# Substitutions in a nanobody designed against a Burkholderiales RidA family protein

Target, a RidA family protein from Burkholderiales: MGNLICSSGIGGKDPADGQLPPDAASQARLAFDNMERLLEAGGATLADVAKLTVYAKDNSVRQAINTEWLRCFPDAADRPARHILIQDLQHGMWLQLEFIALIQKAG

Starting nanobody, numbered sequentially along the chain: QVQLQESGGGLVQPGGSLRLSCAASGSISSLNSMGWYRQPPGKQREWVATIYNDGPTHYADSVKGRFAISRDNAKNTVYLQMNDLKPEDTAVYYCNAVAGLTQSWGQGTQVTVSS

Here is the predicted structure of the unmutated complex.
């Protein structure tokens, strides 16, 4: 079995300034980008993600989650398992990601 | 159910500009977003830019500051203004539209940047 990577919560803060944009679409894009950056730092790529859990403020952010999900995982045959849960989040947060990834080759 | 038709591709010199268009038709009332992808020669399709129905835009790092995505809601058309073009921007550019978890794709338009 290859290397397993489990993330903590990944929010939609802009890594350049640490600020959380006010709108859901910007937070969703940044959260997915931050996930990709974390995967790269761990020697993995989006293709290695086996499961994605999304904690959402409410269902209104679901459209943005779907758009970014399809951007990051465009081939239906290669998509991870996905589970979206509604959860109380810190003030101003629209979503938070957690992933499990499995690296096919050791780093 | 959503049909997408790209246009505006062509041959251009490095440093030049092109504007791509993508006209959407069909069941367009439920779209979340539209965007552009590209497939360089011999490589996988890669994301370029997205515009959400409520206005936010996002760009791949490789095009940020050079490309601008916009939408004309009256024409149901999304544009990609491509400035300061480089040889690595050579690709087939595909329009994309998202409704729920359904994606629609255009047939593609060729952009070639060569001196």
């Amino acid at each position: 079995m290859g290397n397993l990577i489990c993330s903590s919560g990944i929010g939609g803060k802009d890594p350049a300034d640490g600020q959380l944009p006010p709108d859901a679409a910007s937070q969703a894009r940044l959260a997915f980008d931050n996930m990709e950056r974390l995967l790269e730092a761990g020697g993995a790529t989006l293709a290695d993600v086996a499961k994605l859990t999304v904690y959402a403020k409410d269902n209104s952010v679901r459209q943005a989650i779907n758009t970014e999900w399809l951007r990051c995982f465009p081939d239906a045959a290669d998509r991870p398992a996905r589970h979206i849960l509604i959860q109380d989040l810190q003030h101003g947060m629209w979503l938070q990601l957690e992933f499990i990834a499995l690296i096919q080759k050791a780093g | 159910q959503v049909q997408l038709q790209e246009s505006g591709g062509g041959l251009v010199q490095p440093g030049g500009s092109l504007r791509l268009s993508c006209a959407a038709s069909g069941s367009i009332s439920s779209l979340n977003s539209m965007g552009w992808y590209r497939q360089p020669p011999g490589k996988q399709r890669e994301w370029v830019a997205t515009i959400y129905n409520d206005g936010p835009t996002h760009y791949a790092d490789s095009v940020k500051g050079r490309f601008a995505i916009s939408r004309d809601n009256a024409k149901n058309t999304v544009y990609l203004q491509m400035n300061d073009l480089k040889p690595e921007d050579t690709a087939v550019y595909y329009c994309n539209a998202v409704a729920g978890l359904t994606q629609s794709w255009g047939q593609g338009t060729q952009v070639t940047v060569s001196s």

All structures and effects on binding described here are computed, not measured.

## 1. Pro56Thr

Should Pro56Thr be made in the binder's CDR2, recognition of the target is predicted to stay about the same. Neither version docks convincingly, and the starting sequence remains the working design.

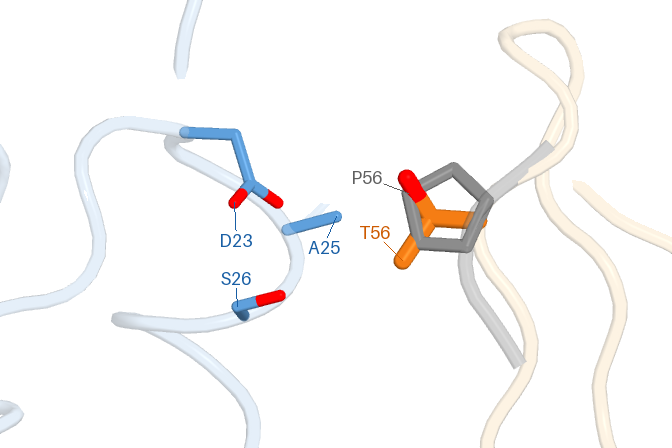
Pro56Thr, with the old side chain in gray, the new one in orange, and target Asp23, Ala25 and Ser26 in blue. Dashes in these pictures mark polar contacts in a single prediction; a bond that most other predictions lack is treated as absent in the text.

## 2. Ser33Asp

The Ser33Asp mutant is expected to associate less readily than the working design. It adds a negative charge to CDR1, but without a reliable complex for either sequence, contacts cannot explain the decline.

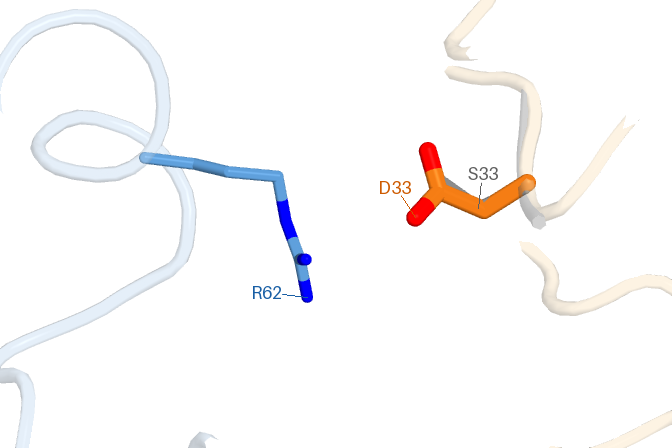
Ser33Asp with target Arg62, the old binder superposed on the new pose.

## 3. Asn32Ser + Ser33Gln

For this binder, Asn32Ser + Ser33Gln hinders predicted binding. One polar CDR1 side chain shortens while its neighbour lengthens. Placement on the target stays uncertain, and their effects cannot be separated.

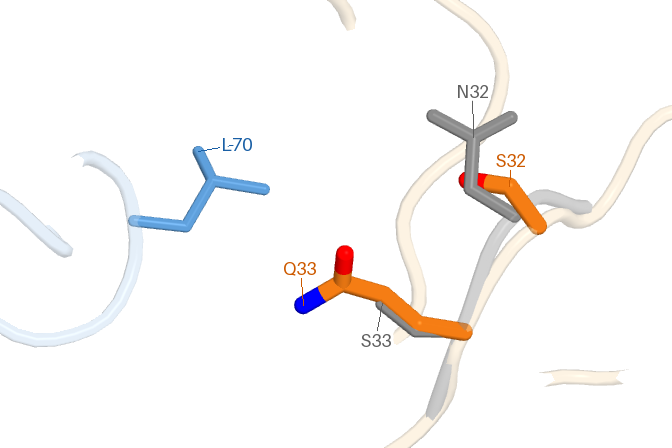
Asn32Ser + Ser33Gln with target Leu70, the old binder superposed on the new pose.

## 4. Asn32Pro + Tyr52Lys + His58Tyr

The sequence containing Asn32Pro + Tyr52Lys + His58Tyr is modelled as binding more loosely. Proline restricts the CDR1 backbone, while CDR2 gains a positive charge and a larger ring at position 58. No dependable binding geometry emerges to show which matters.

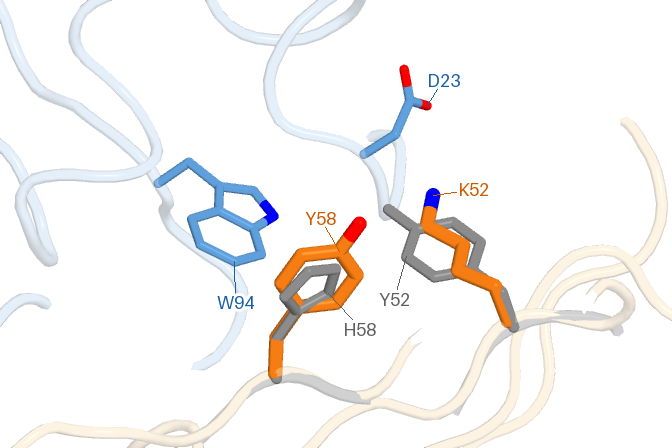
Tyr52Lys + His58Tyr with target Asp23 and Trp94, the old binder superposed on the new pose.

## 5. Asp54Tyr + Leu101Asp

With Asp54Tyr + Leu101Asp, the binder is predicted to grip the target better, and this mutant becomes the working design. A defined complex now appears, yet Tyr54 in CDR2 makes no consistent contact, and Asp101 in CDR3 only grazes target Asn66 and Leu70. These contacts do not explain the gain, and neither substitution can be credited alone.

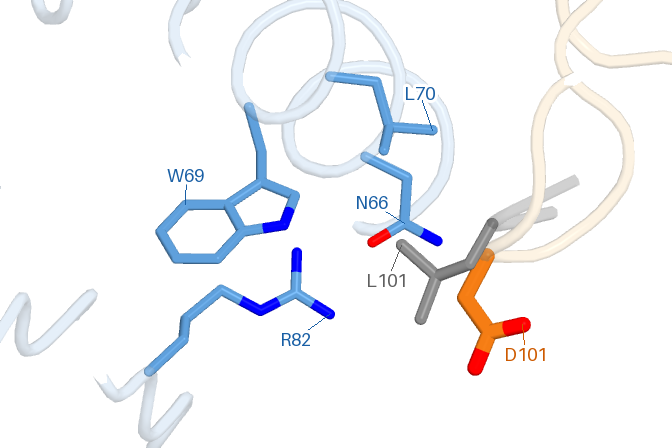
Leu101Asp with target Asn66, Trp69, Leu70 and Arg82.

## 6. Tyr52Ser + Asp101Gly

Tyr52Ser + Asp101Gly greatly weakens computed affinity. In the working design, Tyr52 rests against target Ala25, Ala64 and Thr67 and hydrogen-bonds to Glu68, whereas binder Asp101 is peripheral. The mutant has no settled placement. Serine is probably too short to replace the tyrosine, although glycine may also loosen CDR3.

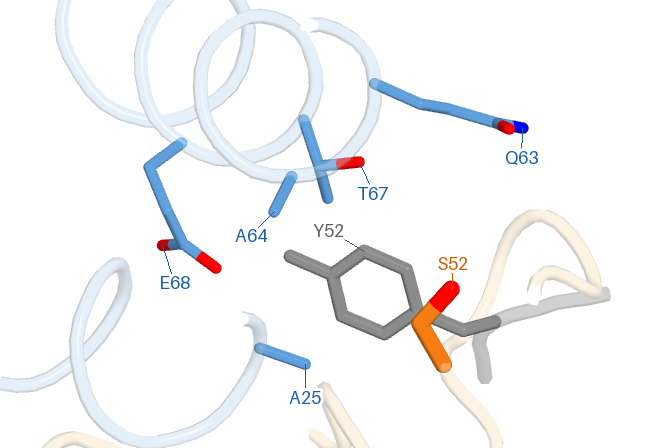
Tyr52Ser with target Ala25, Ala64, Thr67 and Glu68.

## 7. Thr50Tyr + Tyr52Pro

Should Thr50Tyr + Tyr52Pro be made, recognition is predicted to deteriorate sharply. Binder Thr50, which only brushes target Thr67, becomes much bulkier, while proline removes the ring and hydroxyl at position 52. Crowding or the lost tyrosine contacts could each explain why docking becomes unreliable.

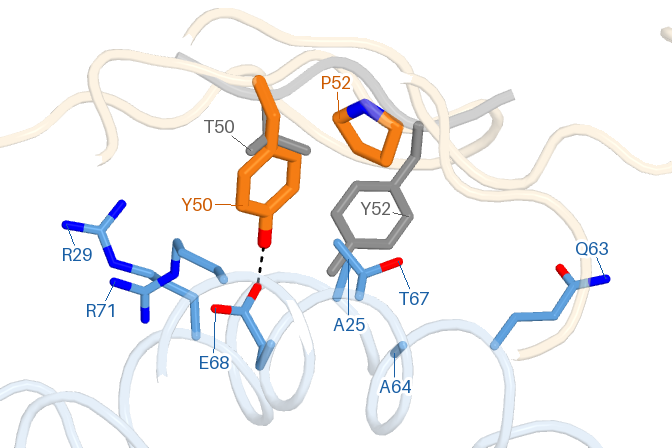
Thr50Tyr + Tyr52Pro with target Ala25, Ala64, Thr67, Glu68 and Arg71.

## 8. Gln103Glu

The Gln103Glu mutant is expected to associate less readily than the working design. Gln103 in CDR3 lies against target Leu70 and hydrogen-bonds to the backbone of target Pro74. Glutamate has a similar shape but lacks the amide donor, which may matter in this particular arrangement. The mutant complex is too uncertain to confirm this.

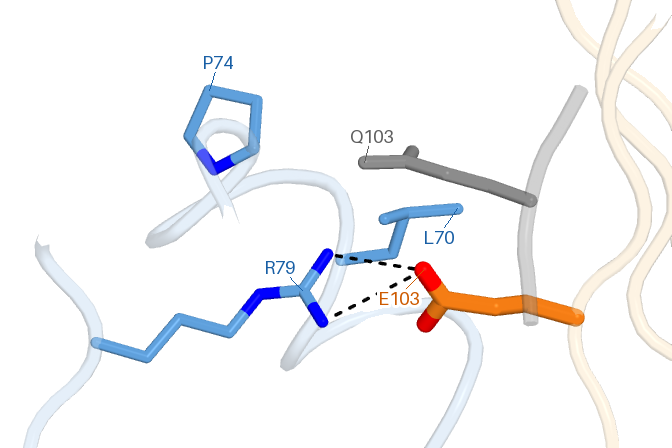
Gln103Glu with target Leu70, Pro74 and Arg79.

## 9. Tyr52Arg

For this binder, Tyr52Arg severely hinders predicted binding. Arginine could in principle pair with target Glu68, but no credible complex results. This single substitution suggests that the small side chains of target Ala25, Ala64 and Thr67 suit an aromatic ring better than a flexible, charged chain.

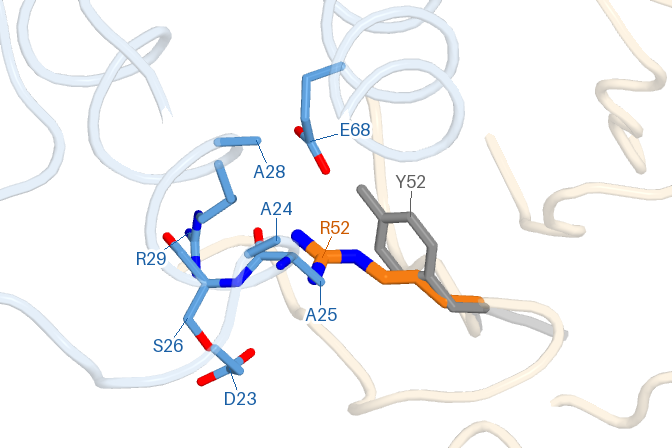
Tyr52Arg superposed on the earlier pose, with target Ala25, Arg29 and Glu68.

## 10. Pro56Ala

The sequence containing Pro56Ala is modelled as binding more loosely. Binder Pro56 sits against target Ala25, and with alanine the binding mode becomes unclear. The proline ring may supply a small nonpolar contact or help shape CDR2 here, although threonine made little difference in the poorly docked starting sequence.

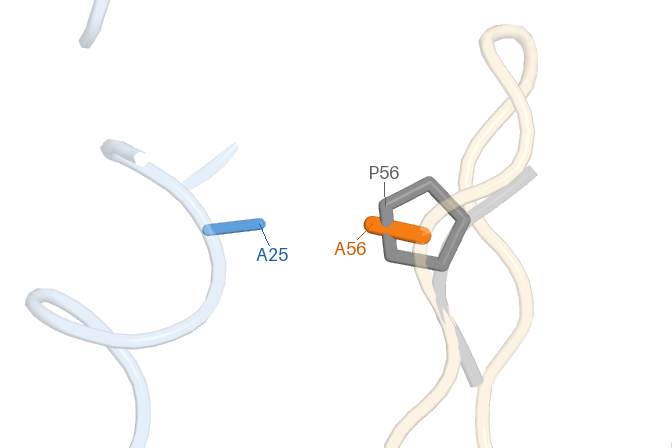
Pro56Ala with target Ala25.

## 11. Asn32Phe + Thr102Ser + Gln103Glu

With Asn32Phe + Thr102Ser + Gln103Glu, the binder is predicted to grip far better, and all three substitutions enter the working design. Binder Asn32 met only target Gln63, whereas Phe32 covers Gln63, Ala64 and Thr67 along a target helix. Binder Glu103 keeps the contact with target Leu70 and forms a salt bridge with target Arg79. Ser102 gives up the marginal Leu70 contact of binder Thr102.

The nanobody also shifts. Its framework Tyr37 gains contact with target Leu70 and Pro74, and its Gln44 hydrogen-bonds to target Asp78. Binder Tyr52, Pro56 and Val98 leave target Ala64, Ala25 and Leu70, respectively. Gln103Glu was unfavorable alone, so its effect may depend on its partners, and the gain belongs to the combination.

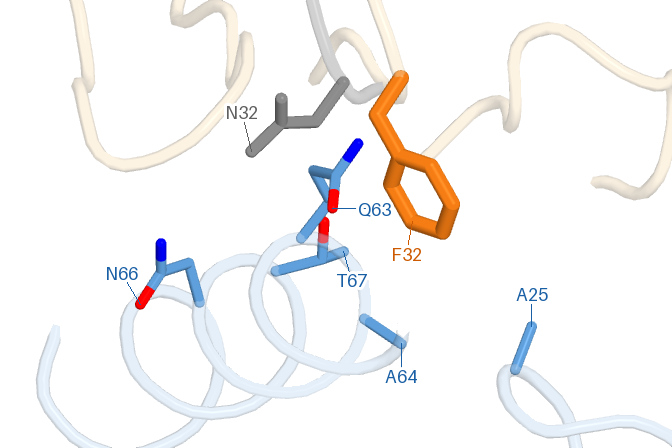
Asn32Phe with target Gln63, Ala64, Asn66 and Thr67.

## 12. Phe32Asn + Glu103Arg

Phe32Asn + Glu103Arg greatly weakens computed affinity. The binder gives up the ring covering the target helix, and a positive charge replaces the partner of target Arg79. Reduced packing and charge repulsion are both plausible causes, but the mutant cannot be placed reliably.

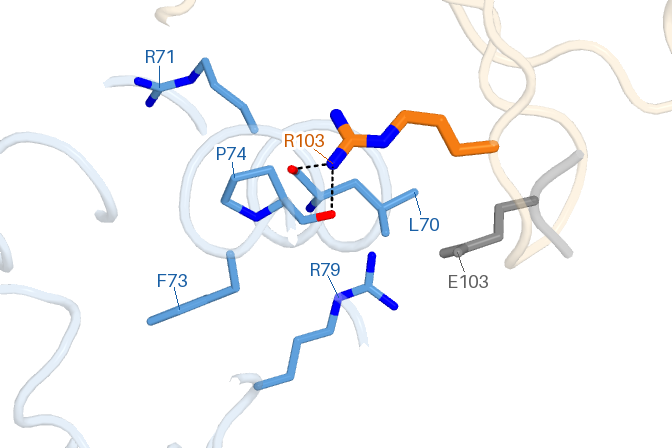
Glu103Arg with target Leu70, Arg71, Pro74 and Arg79.

## 13. Phe32Ile + Val98Met + Glu103Arg

Should Phe32Ile + Val98Met + Glu103Arg be made, recognition is predicted to deteriorate sharply. Isoleucine keeps binder position 32 nonpolar but lacks a flat face, and methionine lengthens a CDR3 side chain already touching target Gln63 and Asn66. No clear complex remains. The charge reversal shared with mutant 12 is a likely contributor, though it is not isolated.

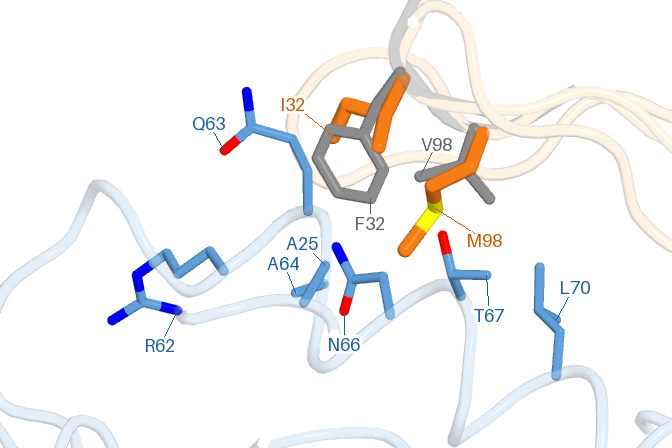
Phe32Ile + Val98Met superposed on the earlier pose, with target Gln63, Ala64, Asn66 and Thr67.

## 14. Phe32Val + Tyr52Gly + Gly100Ala

The Phe32Val + Tyr52Gly + Gly100Ala mutant is expected to associate far less readily than the working design. It removes two rings from around target Thr67, along with the hydroxyl that binds target Glu68. It also adds a methyl group at binder Gly100, whose backbone hydrogen-bonds to target Asn66. Lost aromatic packing may be why its placement is unresolved.

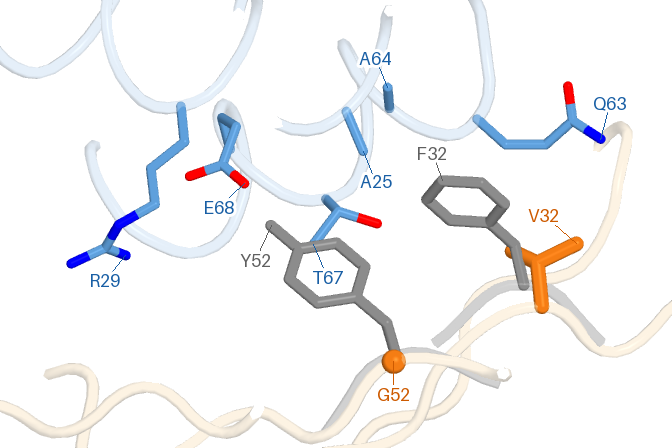
Phe32Val + Tyr52Gly superposed on the earlier pose, with target Gln63, Ala64, Thr67 and Glu68.

## 15. Asn96Ser

For this binder, Asn96Ser helps predicted binding and joins the working design. At the base of CDR3, both side chains only skim target Leu70, so direct contact does not explain the gain. The smaller serine might let neighbouring residues settle more comfortably.

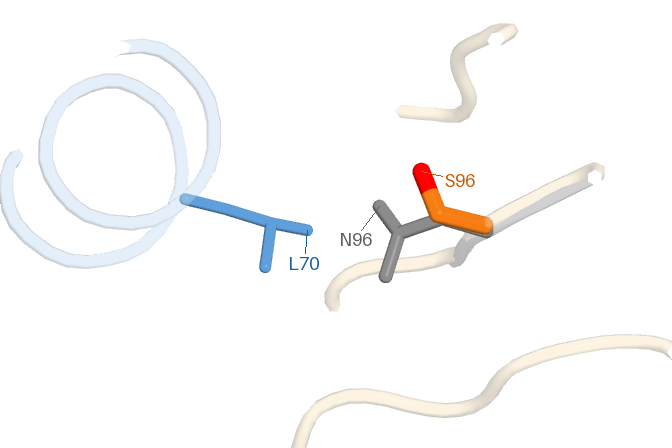
Asn96Ser with target Leu70.

## 16. Tyr54Thr

The sequence containing Tyr54Thr is modelled as binding with about the same tightness. Binder Tyr54 now leans on target Ala25, whereas threonine finds no lasting partner, suggesting that this contact contributes little. The working design keeps tyrosine.

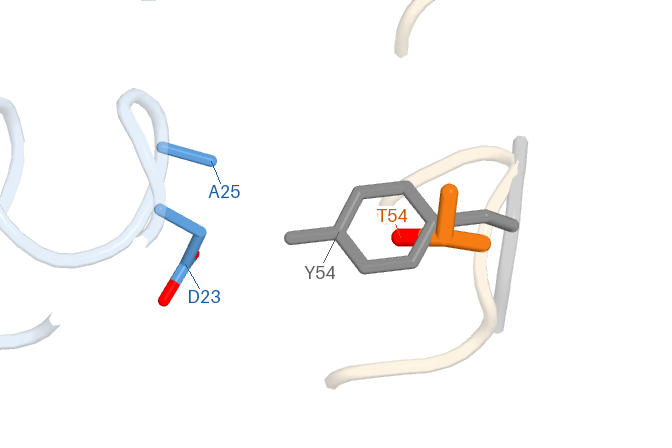
Tyr54Thr with target Asp23 and Ala25.

## 17. Tyr52Phe

With Tyr52Phe, the binder is predicted to grip far worse. Its Tyr52 contacts target Thr67 and hydrogen-bonds to target Glu68. Phenylalanine removes only the hydroxyl, yet docking becomes uncertain, which points to that hydrogen bond as an important anchor.

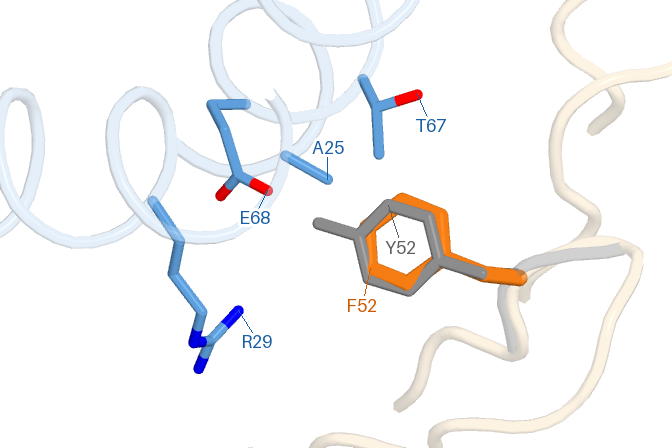
Tyr52Phe superposed on the earlier pose, with target Ala25, Arg29, Thr67 and Glu68.

## 18. Phe32Met + Tyr54Arg

Phe32Met + Tyr54Arg greatly weakens computed affinity. In the working design Phe32 covers target Gln63 and Ala64, but methionine reaches only Gln63, and arginine at binder position 54 loses target Ala25. Binder Gln44 and Arg45 release target Asp78 and Pro74, respectively. Binder Tyr52 gains target Ala64, and the backbone hydrogen bond of binder Gly100 moves from target Gln63 to Asn66. Since position 54 tolerates threonine, losing Phe32 is a plausible cause, though the arginine's charge may also contribute.

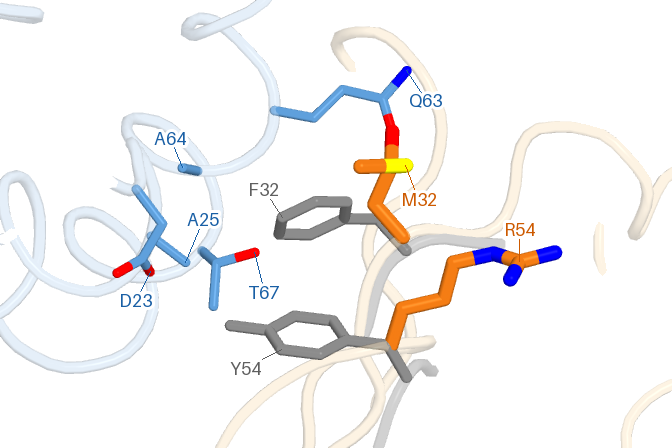
Phe32Met + Tyr54Arg with target Asp23, Ala25, Gln63, Ala64 and Thr67.

## Final design and target preferences

The best design carries Asn32Phe + Asp54Tyr + Asn96Ser + Leu101Asp + Thr102Ser + Gln103Glu and is predicted to bind far better than the starting nanobody, with a confidently modelled interface.

Final sequence: QVQLQESGGGLVQPGGSLRLSCAASGSISSLFSMGWYRQPPGKQREWVATIYNYGPTHYADSVKGRFAISRDNAKNTVYLQMNDLKPEDTAVYYCSAVAGDSESWGQGTQVTVSS

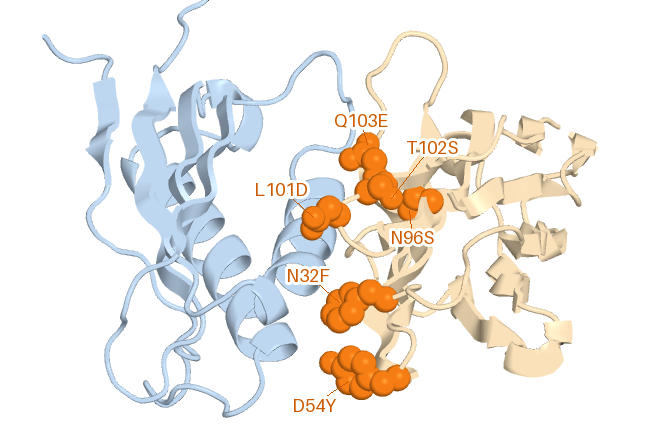
The final complex, with the target in pale blue, the binder in pale orange and side chains that differ from the start as orange spheres.

The predictions favor a binder that covers the target's helical surface from Gln63 to Arg71 and reaches the adjoining loop. The clearest preference is tyrosine at binder position 52, with its ring against target Thr67 and its hydroxyl bonded to Glu68. Phenylalanine at 32, over target Gln63 and Ala64, is favored together with glutamate at 103, paired with target Arg79. A small serine is preferred to asparagine at 96, while 54 accepts tyrosine or threonine.

The modelled interface also uses framework residues whose roles are untested. Binder Tyr37, Arg45, Trp47 and Trp105 between them cover target Leu70, Arg71 and Pro74, and binder Gln44 bonds to target Asp78. In the CDRs, Ser33, His58 and the Gly100 backbone hydrogen-bond to target Thr67, Arg29 and Gln63, respectively, and binder Val98 fits against target Gln63 and Asn66.

The predictions disfavor replacing binder Tyr52, even with phenylalanine. On the evidence of combined substitutions, they also disfavor nonaromatic residues at 32 and a positive charge at 103.